# Designing a nanobody against a DUF6680 protein

The target, a DUF6680 domain-containing protein from Pseudomonadota: MTGITVSDGLLIAATILGPVAAVQAQKWLERSQNRKERKRMLFQTLMATRAVRGGSNDHVQALNLIELLFDGTNRKDKEVRDAWANYLDFLNEKIPQSEGEARTHFEKGTGLLISLLKAMGKSLGYDFNDVSLKRGVYFPQGHVDESTDQLAIRQGLAKLMKGEKPLDIKVIGS

The starting binder, a 113-residue nanobody: QVQLQESGGGLVQAGGSLRLSCAASGNIFIIFIMGWYRQAPGKEREFVAAINYFGKTNYADSVKGRFTISRDNAKNTVYLQMNSLKPEDTAVYYCASLDTPYWGQGTQVTVSS

Co-folded model of the target and the binder:
Amino acid sequence: MTGITVSDGLLIAATILGPVAAVQAQKWLERSQNRKERKRMLFQTLMATRAVRGGSNDHVQALNLIELLFDGTNRKDKEVRDAWANYLDFLNEKIPQSEGEARTHFEKGTGLLISLLKAMGKSLGYDFNDVSLKRGVYFPQGHVDESTDQLAIRQGLAKLMKGEKPLDIKVIGS
Amino acid sequence: QVQLQESGGGLVQAGGSLRLSCAASGNIFIIFIMGWYRQAPGKEREFVAAINYFGKTNYADSVKGRFTISRDNAKNTVYLQMNSLKPEDTAVYYCASLDTPYWGQGTQVTVSS
Repeated sequence: MTGITVSDGLLIAATILGPVAAVQAQKWLERSQNRKERKRMLFQTLMATRAVRGGSNDHVQALNLIELLFDGTNRKDKEVRDAWANYLDFLNEKIPQSEGEARTHFEKGTGLLISLLKAMGKSLGYDFNDVSLKRGVYFPQGHVDESTDQLAIRQGLAKLMKGEKPLDIKVIGS
Repeated sequence: QVQLQESGGGLVQAGGSLRLSCAASGNIFIIFIMGWYRQAPGKEREFVAAINYFGKTNYADSVKGRFTISRDNAKNTVYLQMNSLKPEDTAVYYCASLDTPYWGQGTQVTVSS
């Protein structure tokens, strides 16, 4: 009896290859989840420091990692890299010499940073509008119980009193 | 509000050096571009140097190579190191925040020949 039939060969191959394919798919999913989480951390850093920008080493370090983490061929990663390229080009522009040009320059830079943050947020499943991104404050939408709000306020205040986190800046005419 | 206070002006002989400082008080605003302007008697105020928050600089041609602008973001202070001073550098030097337009009161720099 010499028979390993074609049917037996197919069965043996499927029996071995099935678990291997499952392990490979699971490893791919784990790498995908880890990479998505690092993108979230980088986005959170940029969001937390958007009022200070280049005055925060964390902000500058996060900008430098964008091309490393958003390196895929998919549309959302490309949109993030394109927005970063536009912002990087802005950061390399010759700075203006006059007050009027300086105000326009600052507004352009703010718009480009907001565009970058929107692209990153969209890539991660967020849908922020421009006003929310400028304000620097995010609270969960919907029903938030009072103890959760109080804890968030106390943690935010503690960080401000220790100087560990800058205030969100909204200055109207002052 | 942001208040800008200049210091470091004075009288110096030609070829000498001075270092101007401009301290911004009130860390409520992000000041992305700070700069120095000067106004000599009978002339219009002219640009001298500017520096952005990332440290990129821009200089007027007349001072390039002799003046160095720098900033300390932790202290909200900008500096102007003026070397190889010439009598033509005599002026009142003003510190300015360019993106949120605040001006200092000015400090006199006089370069004698």

The site includes the target's A51–G55 segment, helical residues H59, V60 and L63, and a stretch from Y87 through the E93–S98 loop to the helix bearing A102, R103 and F106. Numbering is sequential along each chain, and all mutations are in the binder. Every structure and outcome here is a model's best guess, computed rather than measured.

## Round 1

The starting design is the first incumbent, or best design so far. It has no reliable pose, so no contacts can be assigned to its A50 (CDR2) or D99 (CDR3). Assuming A50->W/D99->G were built, would it beat the incumbent at binding?

Prediction: Probably not; it would fall short. Adding a bulky indole and removing a negative charge leaves the pose uncertain, with no contacts to explain the decline.

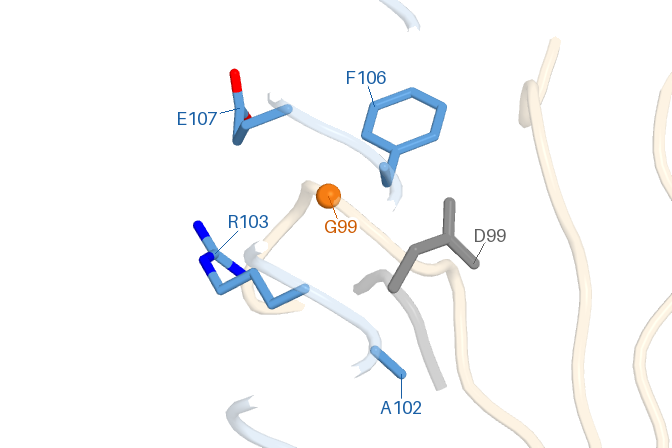
D99->G is shown with target A102, R103 and F106, the old side chain in gray, the new residue in orange and the target's residues in blue. Here and below, any dashes link polar atoms that lie close in one sampled model; the discussion ignores those that don't recur across predictions.

## Round 2

The binder's D99 and P101, both in CDR3, have no established partners. Is D99->L/P101->G a stronger or weaker binder than the incumbent?

Prediction: Much stronger, and it becomes the incumbent. A defined pose emerges, with L99 against target F106 and G101 grazing target E99. Leucine plausibly suits an aromatic surface better than charged aspartate, while glycine may free a loop that proline constrains. Either mutation or both could be responsible.

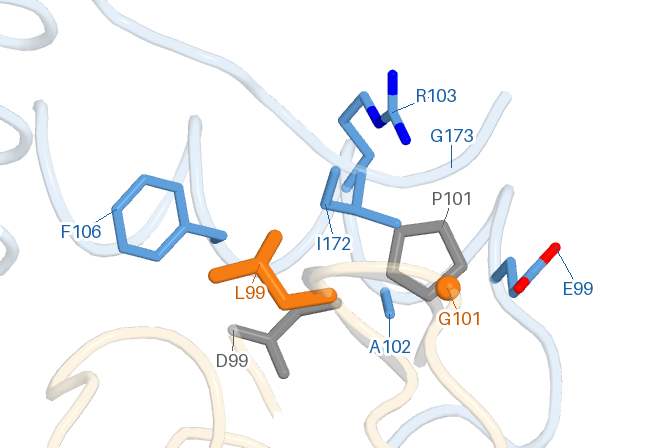
D99->L/P101->G is shown with target E99, A102, R103 and F106, the old binder overlaid on the new pose.

## Round 3

F29 in CDR1 rests on target F106, and L98 in CDR3 lies against target Q97 and S98. If you tried F29->W/L98->I, what would you anticipate for binding?

Prediction: A large decline, so the incumbent stays. The binder no longer settles into a dependable pose. Tryptophan may be too large, or isoleucine's branch near the backbone may fit the target loop poorly.

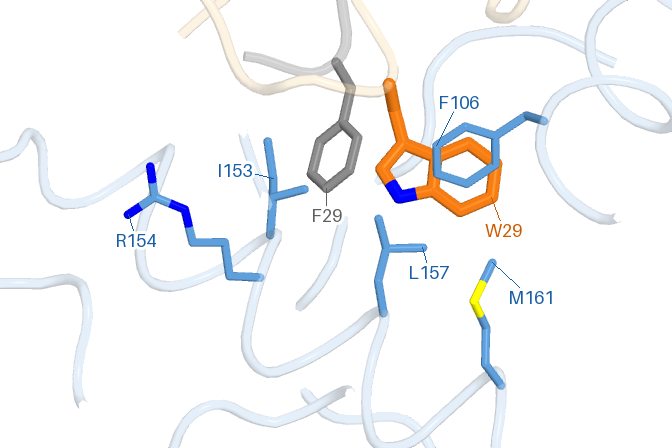
F29->W is shown with target F106, I153 and L157, the variant overlaid on the earlier pose.

## Round 4

In CDR3, L98 meets target Q97 and S98, while T100 has no consistent partner. Would L98->F/T100->G be preferred over the incumbent for engaging the target?

Prediction: No, the incumbent is expected to bind far better. The variant cannot be placed reliably. A rigid ring may not fit where leucine does, or a second consecutive glycine may make CDR3 too floppy.

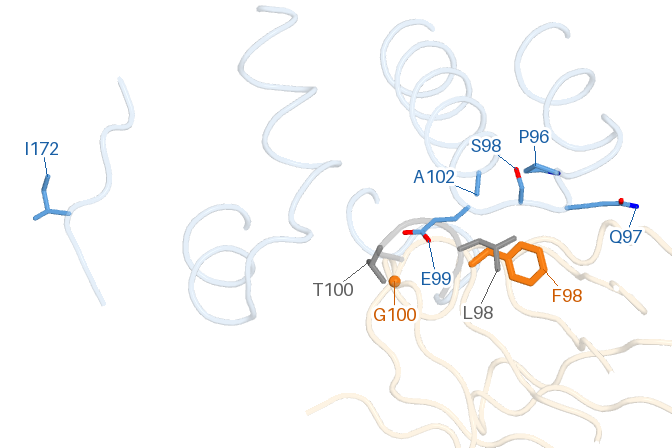
L98->F/T100->G is shown with target P96, Q97, S98 and E99.

## Round 5

I33 in CDR1 nestles against target P96, A102 and H105; the binder's T100 makes no lasting contact. What does I33->V/T100->V do to affinity?

Prediction: It sharply lowers modelled affinity, and the pose becomes uncertain. Valine is one carbon smaller than isoleucine and may leave a gap at 33, though losing the hydroxyl at 100 could also matter.

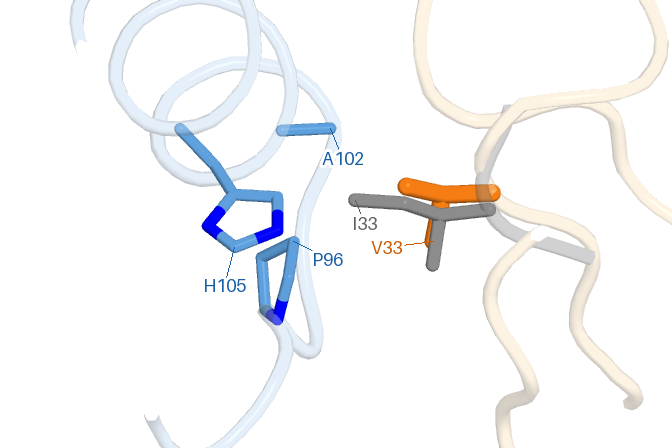
I33->V is shown with target P96, A102 and H105.

## Round 6

Within CDR1, G26 has no regular target contact, while I33 touches target P96, A102 and H105. Assuming G26->S/I33->W were built, would it outbind the incumbent?

Prediction: Probably not; it would fall far short, with no trustworthy pose. Both a smaller and a larger residue at 33 now accompany steep losses. That suggests a snug space, although neither is tested alone.

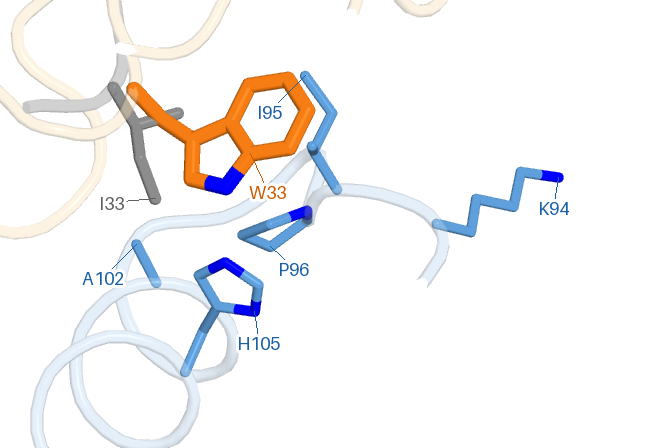
I33->W is shown with target P96, A102 and H105, the variant overlaid on the earlier pose.

## Round 7

The binder's F29 touches target F106. N58 in CDR2 lies along target K94 and I95, hydrogen-bonding to the latter's backbone. Is F29->I/N58->F a stronger or weaker binder than the incumbent?

Prediction: Much weaker, with no clear placement on the target. Phenylalanine's side chain cannot replace asparagine's hydrogen bond, which is a likely cost. The branched isoleucine at 29 may contribute too.

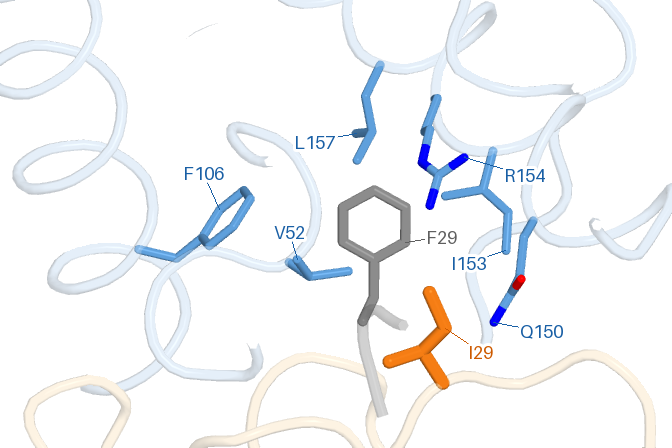
F29->I is shown with target V52, F106 and I153, the variant overlaid on the earlier pose.

## Round 8

N27 in CDR1 has no stable partner, while K56 in CDR2 lies against target N92 and I95. What would you anticipate for binding from N27->Y/K56->N?

Prediction: A steep decline. Y27 finds no partner either, and N56 trades lysine's packing for a hydrogen bond to the backbone of target L91. The pose moves, and the binder's L98 loses target Q97. Asparagine may be too short to cover the loop as lysine does.

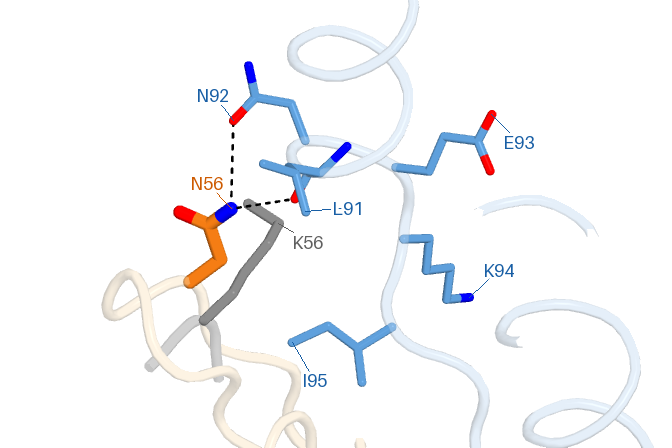
K56->N is shown with target L91, N92 and I95.

## Round 9

F54 in CDR2 sits among target R53, G54, H59, V60, L63 and L91; the binder's G101 just brushes target E99. Would F54->Y/G101->P be preferred for engaging the target?

Prediction: No, the incumbent is expected to bind better. In a shifted pose, Y54 hydrogen-bonds to target Y87 and the backbone of target G54, but loses target H59 and L63. P101 presses against target E99. The hydroxyl may suit this largely nonpolar pocket poorly, or the restored proline may restrict CDR3.

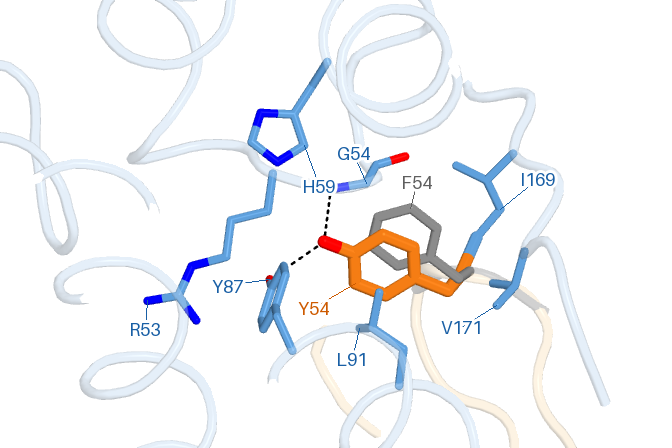
F54->Y is shown with target G54, H59, Y87 and L91, the old binder overlaid on the new pose.

## Round 10

F32 in CDR1 contacts target F106, and Y53 in CDR2 leans on target R53. What does F32->Y/Y53->T do to affinity?

Prediction: It raises computed affinity, giving a new incumbent. Y32 keeps target F106 and adds packing and hydrogen bonds with target H105, reaching both its side chain and backbone. T53 settles against target G54 and G55. As the pose adjusts, the binder's I33 loses target A102. Small threonine may fit better beside the glycines, but its share cannot be separated from tyrosine's.

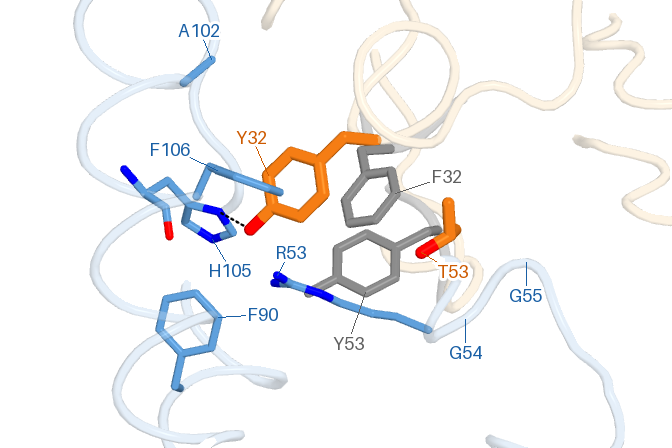
F32->Y/Y53->T is shown with target G54, G55, H105 and F106, the old binder overlaid on the new pose.

## Round 11

The binder's Y32 touches target H105 and F106, hydrogen-bonding to the former; Y102 in CDR3 has no persistent contact. Assuming Y32->L/Y102->W were built, would it beat the incumbent at binding?

Prediction: Probably not; they would be about even, so the incumbent remains. L32 meets target V52 and F106, W102 stays unengaged, and a pose shift separates the binder's N52 from target I95. Nonpolar packing at 32 may substitute for the hydrogen bonds.

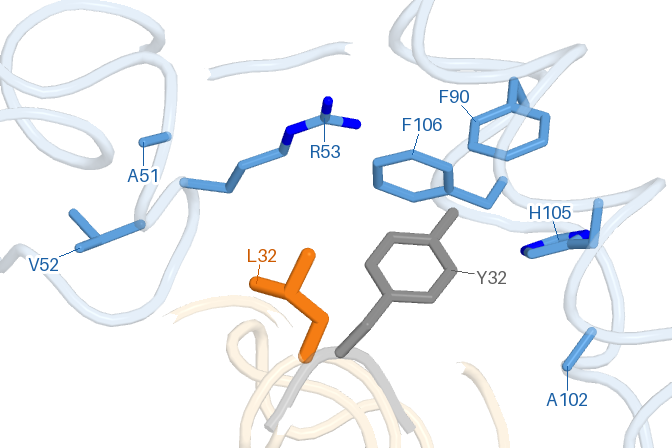
Y32->L is shown with target V52, H105 and F106.

## Round 12

The binder's F29 now touches target F106 and Y138, while its G101 skims target E99. Is F29->L/G101->D a stronger or weaker binder than the incumbent?

Prediction: Neither; it is about on par and is not kept. L29 retains only target F106, and D101 lies against target E99 despite their like charges. Leucine may supply enough nonpolar surface at 29, though opposing effects could be cancelling.

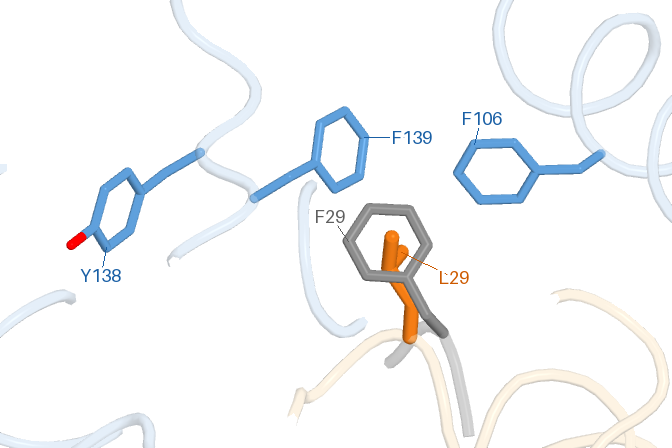
F29->L is shown with target F106, Y138 and F139.

## Round 13

In CDR3, L98 rests on target Q97 and S98, and G101 scarcely reaches target E99. If you tried L98->R/G101->S, what would you anticipate for binding?

Prediction: A decline. Both new residues engage target E99, R98 by packing and S101 by a hydrogen bond. The pose changes: the binder's A50 gains target I95, but its Y32 loses the bond to the backbone of target H105. The new contacts may not repay the loss of leucine's fit against the loop.

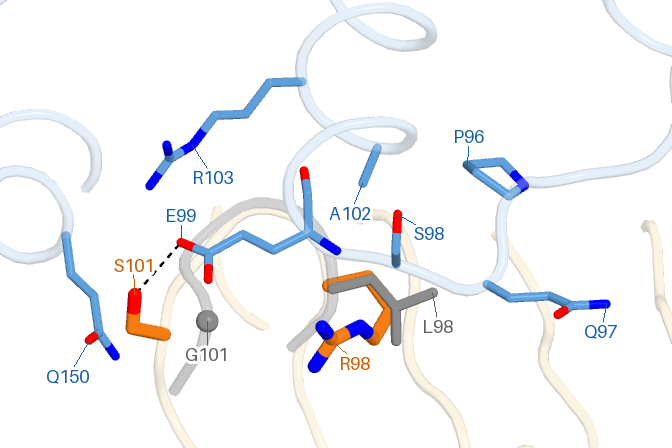
L98->R/G101->S is shown with target Q97, S98 and E99.

## Round 14

In CDR3, L99 lies against target R103 and F106, and T100 lightly touches target E99. Would L99->M/T100->Y be preferred for engaging the target?

Prediction: No; neither is expected to bind better, and the incumbent stays. M99 covers target A102 and F106, and its backbone hydrogen-bonds to target R103. Y100 only grazes target E99 and R103. The binder shifts, parting its Y32 from target H105. Methionine plausibly fills leucine's hydrophobic role.

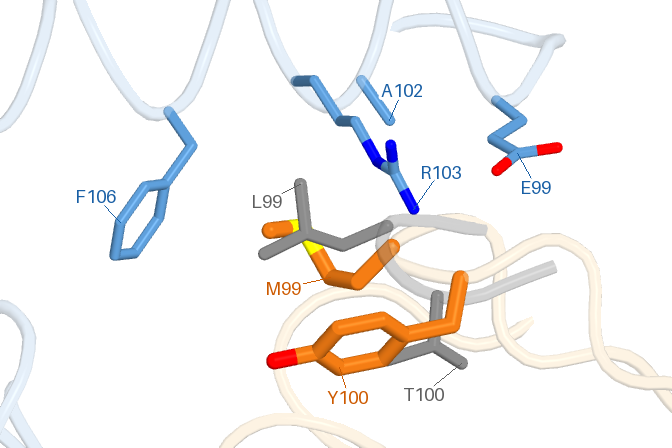
L99->M/T100->Y is shown with target E99, A102, R103 and F106.

## Round 15

In CDR1, F29 contacts target F106 and Y138, while I30 has no consistent partner. What does F29->Y/I30->G do to affinity?

Prediction: It raises modelled affinity, and both mutations carry forward. Y29 touches only target F106, and G30 remains unengaged. In the altered pose, the binder's Y32, A50 and L98 gain target R53, I95 and A102 respectively. Y32 also gives up target H105 entirely, so those hydrogen bonds appear dispensable. Glycine may let CDR1 reseat the binder, though tyrosine could share the credit.

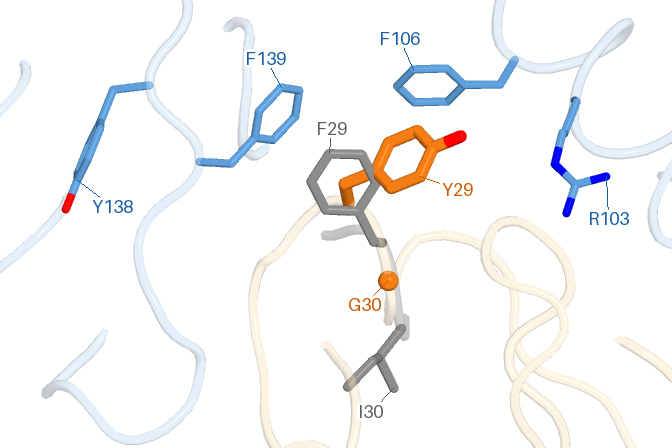
F29->Y/I30->G is shown with target R103, F106 and Y138.

## Round 16

In CDR2, T53 touches target G54, while K56 lies along target N92 and I95 and hydrogen-bonds to the former's backbone. Assuming T53->Y/K56->N were built, would it outbind the incumbent?

Prediction: Probably not; it would fall far short. Y53 spreads over target V52, G54 and G55, and the binder's N52 gains target I95. N56 again swaps lysine's contacts for a bond to the backbone of target L91. Two large losses sharing K56->N suggest that lysine's reach matters, without isolating it.

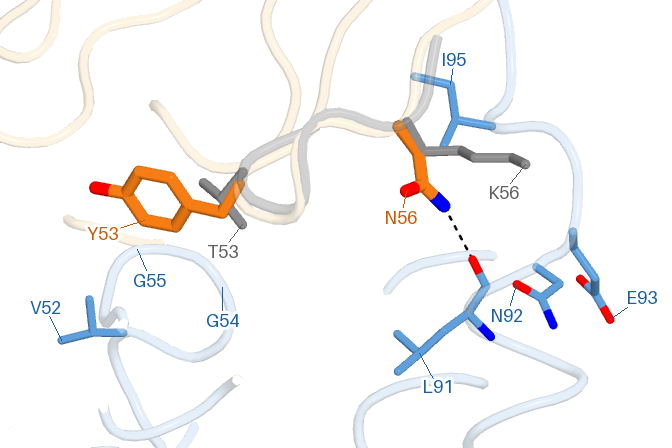
T53->Y/K56->N is shown with target V52, G54, L91 and N92.

## Round 17

The binder's F54 fills the pocket of target R53, G54, H59, V60, L63 and L91, and its K56 holds target N92 and I95. Is F54->L/K56->Y a stronger or weaker binder than the incumbent?

Prediction: Weaker. L54 reaches only target G54 and L91. Y56 meets target L91 and N92, hydrogen-bonding to the latter, but misses target I95. An underfilled pocket and reduced loop coverage are both plausible causes.

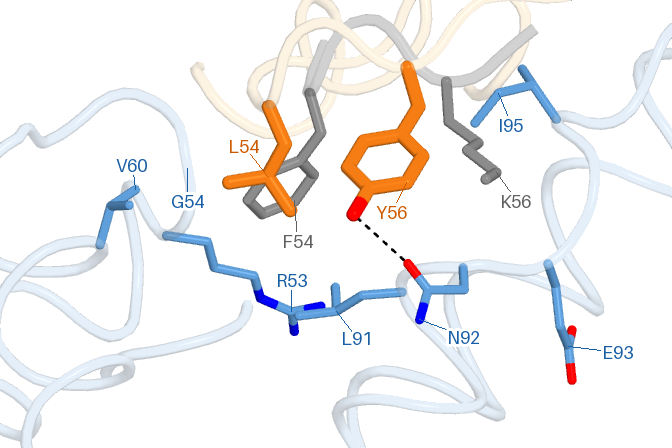
F54->L/K56->Y is shown with target G54, V60, L91, N92 and I95.

## What does this target want from a binder?

The best design comes from round 15 and carries F29->Y/I30->G/F32->Y/Y53->T/D99->L/P101->G. It is predicted to bind far better than the start, with a confidently modelled interface.

Its sequence: QVQLQESGGGLVQAGGSLRLSCAASGNIYGIYIMGWYRQAPGKEREFVAAINTFGKTNYADSVKGRFTISRDNAKNTVYLQMNSLKPEDTAVYYCASLLTGYWGQGTQVTVSS

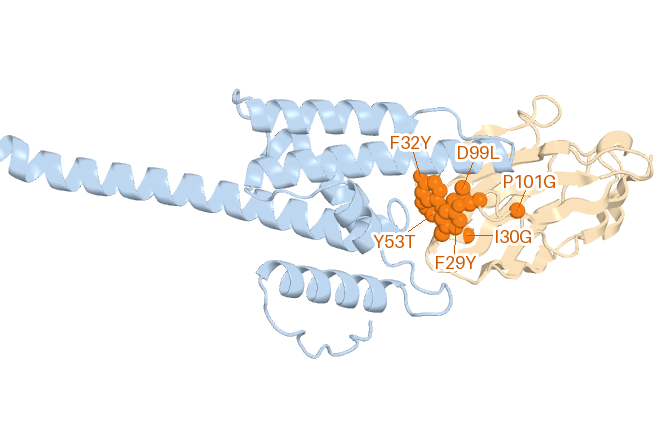
The final complex is shown with the target in pale blue, the binder in pale orange and side chains that differ from the start as orange spheres.

The predictions favor nonpolar or aromatic coverage of target F106 from binder positions 29, 32 and 99. Tyrosine, tyrosine and leucine fill these roles, with leucine at 29 or 32 and methionine at 99 apparently tolerated. In CDR2, they favor small threonine at 53 beside target G54, and phenylalanine at 54 in the pocket lined by target V60, L63 and L91.

Along target N92–Q97, the favored binder packs with I33, A50, L98 and framework F47. Its K56, N58 and framework Y37 supply hydrogen bonds to the target's backbone. Glycines at binder positions 30 and 101 may help the loops settle.

Because mutations come in pairs, each warning is an inference. The predictions disfavor resizing the binder's I33, replacing its F54, K56, N58 or L98, or placing tryptophan at 29. They also caution against trading broad packing for a new hydrogen bond, an exchange that repeatedly accompanies weaker computed binding.